Designing a nanobody against a Pseudomonas DUF2591 protein

A tyrosine on a target loop, just past a strand bearing another tyrosine, is the landmark of this site on the DUF2591 domain-containing protein from Pseudomonas. The site also takes in a largely nonpolar helical surface and several charged residues.

Target sequence: MIELETAALEGEPLGWAVGIALGLHLEVAPPEYGNCWRTFARYRYIATERIARYNPHEDWALGGPVSEMLELSTGPAEWDRDGKCVLRRAQAKGTDVCFEHASQLVASMRAVVYARLGRTVLVPKELC

Starting nanobody: EVQLVESGGGLVQAGGSLRLSCVASGIDVDSFLMAWYRQPPGNERDWVATILREDIGYADSVKGRFTVSRDNAKNTLYLQMNSLEPEDTATYYCWDYLDRIWGQGTLVTVSS

Computed backbone of the complex, before any changes:
Amino acid sequence: MIELETAALEGEPLGWAVGIALGLHLEVAPPEYGNCWRTFARYRYIATERIARYNPHEDWALGGPVSEMLELSTGPAEWDRDGKCVLRRAQAKGTDVCFEHASQLVASMRAVVYARLGRTVLVPKELC
Amino acid sequence: EVQLVESGGGLVQAGGSLRLSCVASGIDVDSFLMAWYRQPPGNERDWVATILREDIGYADSVKGRFTVSRDNAKNTLYLQMNSLEPEDTATYYCWDYLDRIWGQGTLVTVSS
């Protein structure tokens, strides 16, 4: 486990941190067939357990519902000379920090982590 | 085989109430995160409400009017809709977060 700043989180470390912030039971799986170490969620399914890929930082179906539940303030933050949006922002209701990234999901998931876990978070070293 | 089946939709006058049901099979309704979405005619799906363990979140447009609840004995998620408005007209969907499973939807039409 290593300590990372929430504002610097991206990729698998960010996905892990979101899962921890939500209280999921998480696992990391070793690399196979071109995949790096990846985060999975373990959960109960009637009489058995299930495991699912947990990548809310890049999967809208995972990041979107959480963003809505936490009522994130989101949107474009910066445009280039041609009028193309190059940065997006996110801030969780009741917090004092706005996060920015080229990806709306990354900015939003950083805001979720900050709201629940604060400025720093512990992440498995394997994900980094 | 995870399956979610919504029911309880119909035609109701403005100010009326409806109770939607989402019967789950293959999963427990007290799973990590379940949600209600709605799709108004000709529009994209909008978030309505989420239940995450004991935490419940509602879209601003439905706060105070809609209530989510569970009945674990019947493995059913409910959406109680009160003080319905024409803007609530939509197909309502139940959704399971980790399995990424949608129901077939149930149509609610609110007349003025």

All structures and binding effects are model predictions, so experiments could tell a different story. Numbering runs sequentially along each chain, not by an antibody scheme.

That loop tyrosine is target Y45, initially met by binder V2, G26 and I27. The binder's CDR3 spans from target Y43 and R50 to the helical surface at L62 and P65, while its framework reaches target E68, M69 and E71. Each design is compared with the parent sequence, meaning the best so far.

The first design, F32G/D55L/R100Y, scores below the starting sequence. In the parent, binder F32 rests on target L22 and L24, D55 grazes target M69 and R116, and R100 pairs with target D59. The variant cannot be placed reliably, but losing a nonpolar ring and a salt bridge could each contribute.

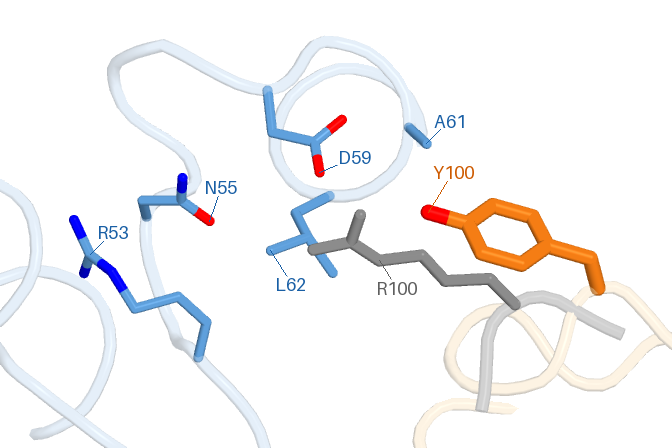
R100Y near target D59, A61 and L62, with the old side chain gray, the new one orange and target residues blue. The close-ups each come from a single predicted structure, whose polar contacts are dashed; the text goes by what most predictions agree on, which may be fewer bonds.

With F32I/Y97R/D99G, predicted affinity decreases sharply. Binder Y97 normally lies against target Y54, L62, P65 and V66, and binder D99 bonds to target Y43 and R50. No dependable pose emerges. A charge on that nonpolar surface and a missing carboxylate are both plausible costs, inseparable here from the change at F32.

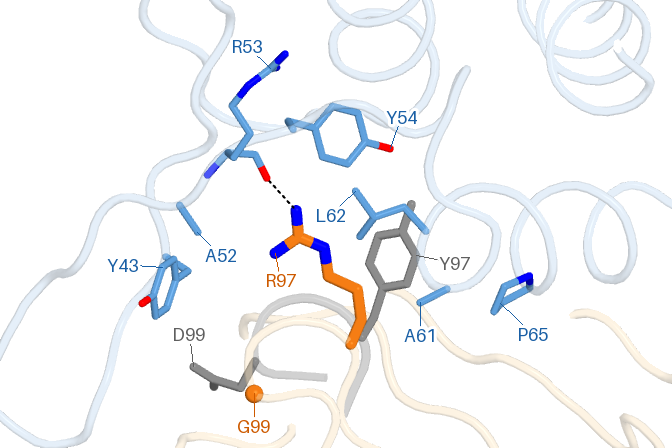
Y97R and D99G among target Y43, Y54, L62 and P65.

G26S/R100H scores about level with the parent sequence and is not kept. Binder S26 touches target Y45 where glycine made a backbone hydrogen bond, and H100 exchanges the salt bridge to target D59 for packing against A61 and L62. The gains may simply offset the losses.

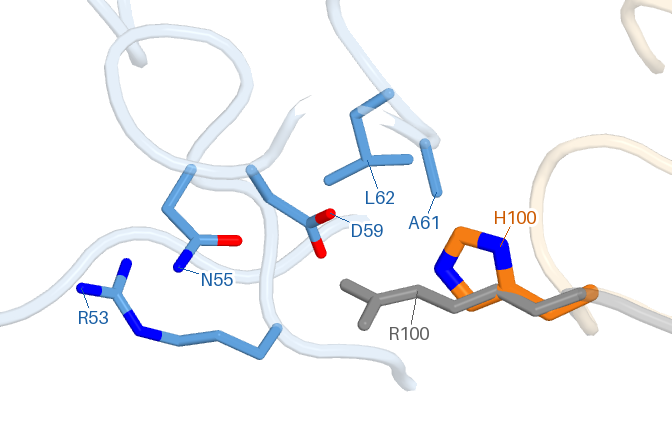
R100H beside target D59, A61 and L62.

L98F leaves predicted affinity essentially unchanged. Like leucine, the ring contacts target Y43 and Y54, and it also reaches L24 and A41. However, binder D99 stops packing against target Y43, and binder R53 against target G23. The extra bulk seems to redistribute contact without net benefit, and leucine stays.

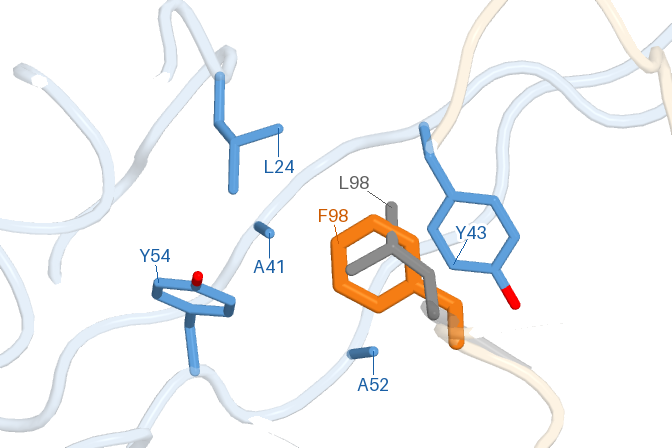
L98F among target L24, A41, Y43 and Y54.

G26D/I27T/Y97L is a poorer predicted binder. It alters the CDR1 residues meeting target Y45 and removes binder Y97's hydrogen bonds to target Y54 and the L62 backbone. Without a trustworthy model of the complex, the loss cannot be assigned to either region.

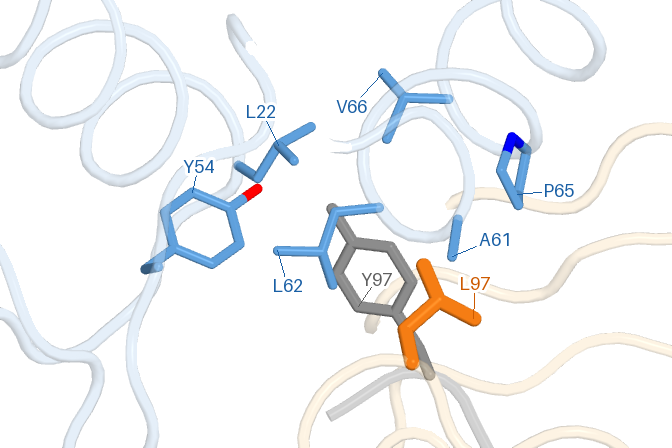
Y97L facing target Y54, L62, P65 and V66.

For T50N/L98A the score hardly moves, so the parent sequence stands. Binder N50 still meets target M69, while A98 keeps target Y43, loses Y54 and hydrogen-bonds to R50 through its own backbone. The nanobody shifts, taking its F32 from target L22 and L24 to Y43 and R44, a rearrangement that may compensate for the smaller side chain.

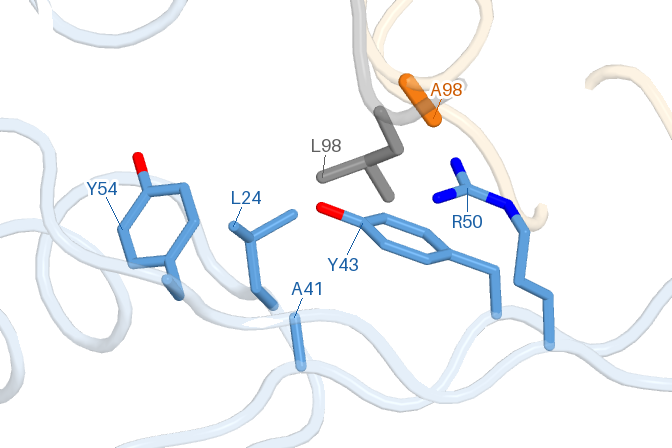
L98A with target Y43, R50 and Y54.

D99H alone is inferior by the score. The binder's aspartate hydrogen-bonds to target Y43 and forms a salt bridge with target R50. The histidine's placement is uncertain, but a mostly neutral ring would be a poor replacement for a carboxylate next to arginine.

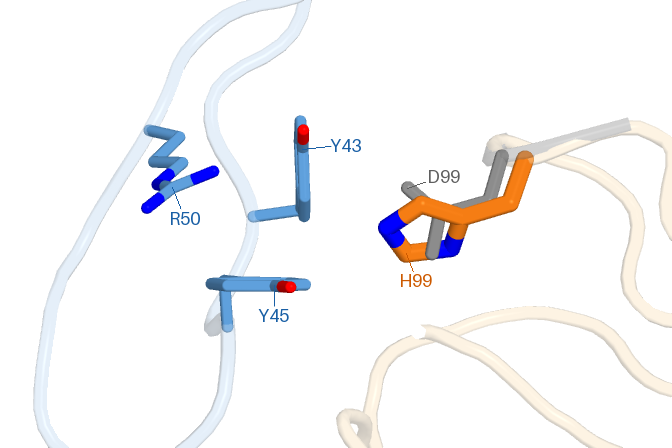
D99H beside target Y43, Y45 and R50.

G26Y/D28R/R53Q scores above the parent sequence and replaces it. Binder Y26 makes a backbone-to-backbone hydrogen bond with target I46, in place of glycine's bond to Y45, and R28 lies against I46 as the aspartate did. Binder Q53 gives up arginine's hold on target G23, and L98 loses target Y54. The new main-chain pairing may explain the gain, though no substitution is isolated.

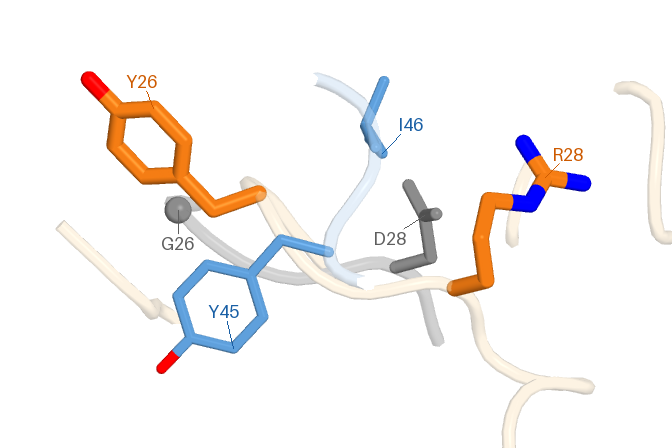
G26Y and D28R at target Y45 and I46.

Predicted affinity decreases with Y26W/D99T. Binder W26 preserves the backbone bond and adds packing against target Y45 and I46, although its neighbours I27 and R28 lose theirs. Binder T99 still touches target Y43 but lacks aspartate's hydrogen bonds to Y43 and Y45 and its salt bridge to R50. Together with D99H, this points toward the carboxylate.

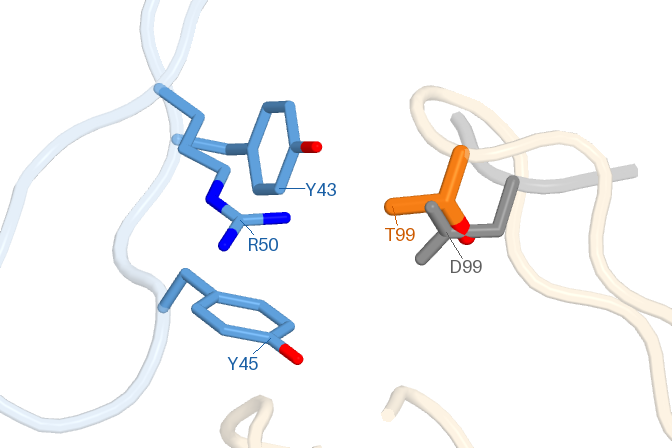
D99T with target Y43, Y45 and R50.

S31T/F32R/L98Y scores below the parent sequence. Beforehand, binder S31 only brushes target R44, F32 sits on target L22 and L24, and L98 on target L24 and Y43. Bringing a charge and a hydroxyl toward those leucines may be unfavorable, but the modelled pose is too uncertain to say.

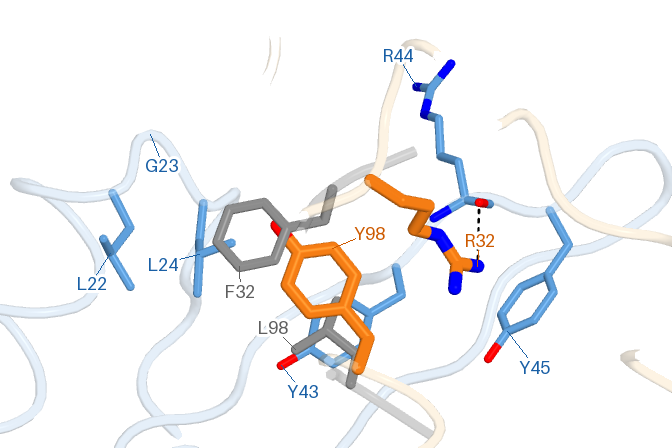
F32R and L98Y near target L22, L24, Y43 and R44.

T50G/Y97V is a far better predicted binder and becomes the parent sequence. Both side chains shrink: binder G50 scarcely reaches target M69, and V97 retains only target P65 from the tyrosine's broad footprint. The nanobody resettles, bringing its Y26 onto target Y45 and its R28 against target R44, despite their like charges, while binder Y37 loses its hydrogen bond to target E68. Less bulk may allow a better overall fit, but the contacts alone do not explain so large a gain.

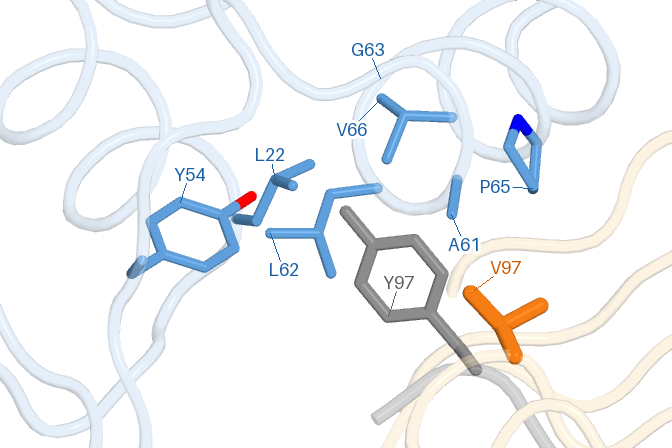
Y97V facing target Y54, L62, P65 and V66.

By the score, Y26K/I27E/F32E is greatly inferior. Binder K26 no longer holds the target loop, and E27 takes over the backbone bond to target I46 as the pose moves. Binder F32 had been lying against target L24, Y43 and Y54, whereas E32 finds no lasting partner. Charged side chains probably suit these aromatic and aliphatic surfaces poorly.

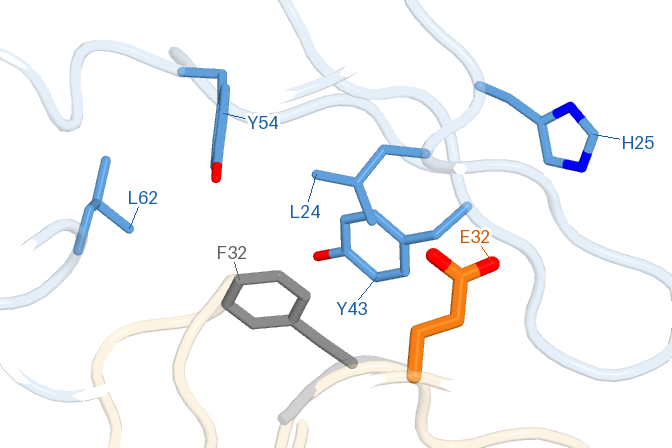
F32E near target L24, Y43 and Y54.

With R100K, predicted affinity increases greatly, and the substitution is carried forward. Lysine keeps the salt bridge to target D59 and the contact with A61, and adds L62. Elsewhere binder V97 gains target L62, F32 regains target L22 and V2 regains target Y45, while binder Y26 and S31 lose some contacts. The slimmer lysine may fit against the helix more easily than a guanidinium group while supplying the same charge.

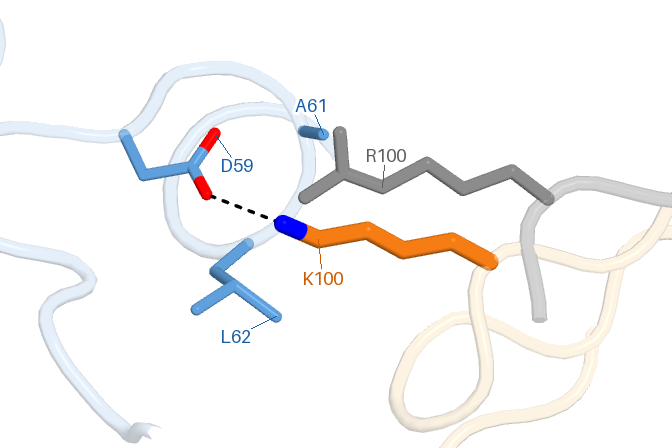
R100K beside target D59, A61 and L62.

I56P/L98F scores far below the new parent sequence. Binder position 56 only skims target M69 with either residue. Binder F98 adds target L24 to leucine's contacts, but F32, W47 and L52 lose target Y54, P65 and L22, respectively. Since L98F was neutral earlier, proline may be distorting CDR2, though the ring could also fit less well in the present pose.

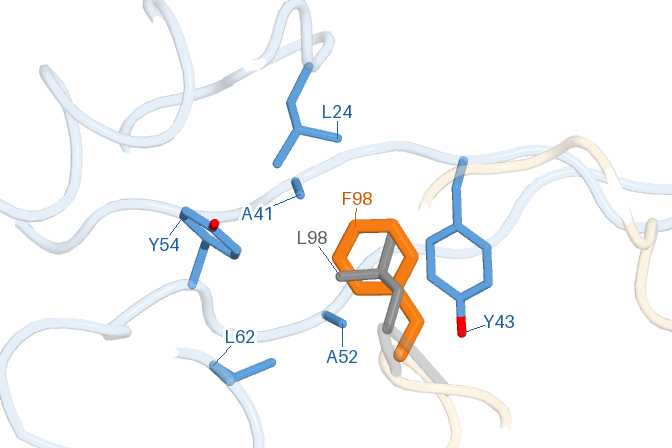
L98F with target L24, A41, Y43 and Y54.

D99F makes a much poorer predicted binder. Phenylalanine still lies against target Y43 and Y45, but it can neither hydrogen-bond to them nor pair with target R50. As a lone substitution, it strongly suggests that packing against these tyrosines cannot replace the polar network.

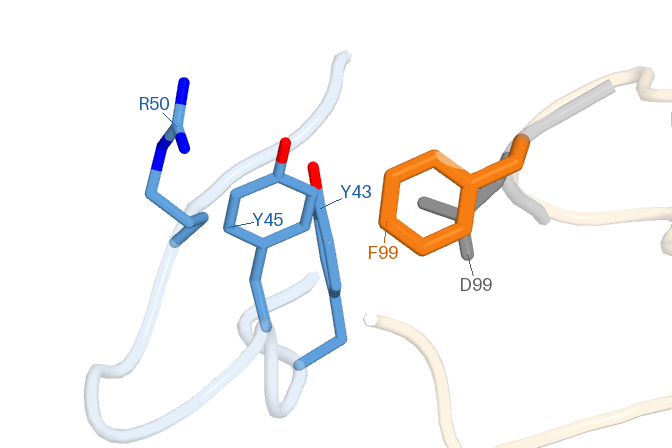
D99F among target Y43, Y45 and R50.

Predicted affinity decreases steeply with Y26G/R28D/K100R, which restores the starting residues at those positions. Binder G26 loses the backbone bond to target I46, D28 largely withdraws from target R44, Y45 and I46, and R100 keeps target D59 without packing against A61 or L62. The result fits the earlier advantage of lysine, so the share due to CDR1 remains unknown.

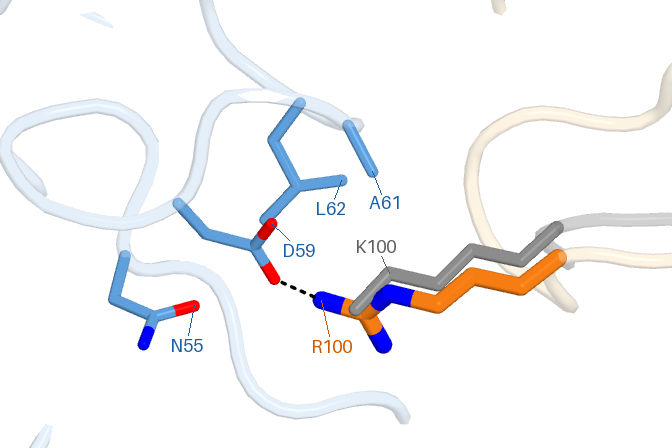
K100R near target D59, A61 and L62.

The best design overall carries G26Y/D28R/T50G/R53Q/Y97V/R100K. It scores far above the starting nanobody, and its interface is predicted with confidence.

Final sequence: EVQLVESGGGLVQAGGSLRLSCVASYIRVDSFLMAWYRQPPGNERDWVAGILQEDIGYADSVKGRFTVSRDNAKNTLYLQMNSLEPEDTATYYCWDVLDKIWGQGTLVTVSS

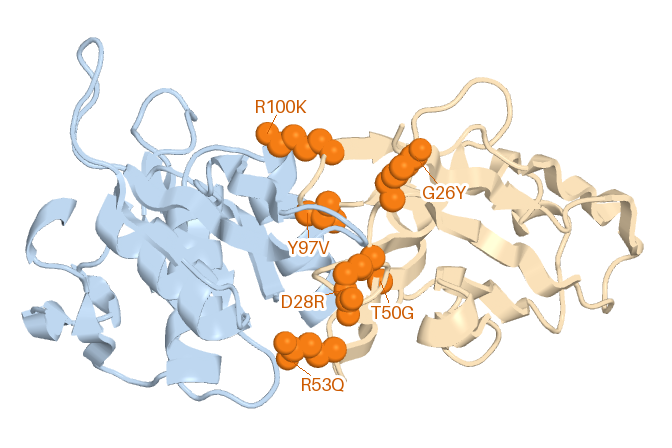
The whole final complex, with the target pale blue, the binder pale orange and side chains that differ from the start as orange spheres.

The predictions favor a CDR3 that combines matched charges with compact nonpolar packing. The clearest preferences are aspartate at binder position 99, engaging target Y43, Y45 and R50, and lysine at 100, pairing with target D59 while lying along A61 and L62. Leucine suffices at binder 98. Valine at 97 is favored together with glycine at 50, though neither was tested alone.

In CDR1, the favored arrangement has binder Y26 pairing its backbone with target I46, I27 and R28 lying along the target's Y45 loop, and F32 covering target L22, L24 and Y54, all on evidence from combined substitutions. Binder L33, W47 and L52 supply nonpolar contact around target M69, and binder D55 and K63 pair with target R116 and E71, though their individual worth is untested. The predictions argue against removing the carboxylate at binder 99 or returning to arginine at 100 and, less directly, against charged or smaller residues at 32, arginine at 97 and proline at 56.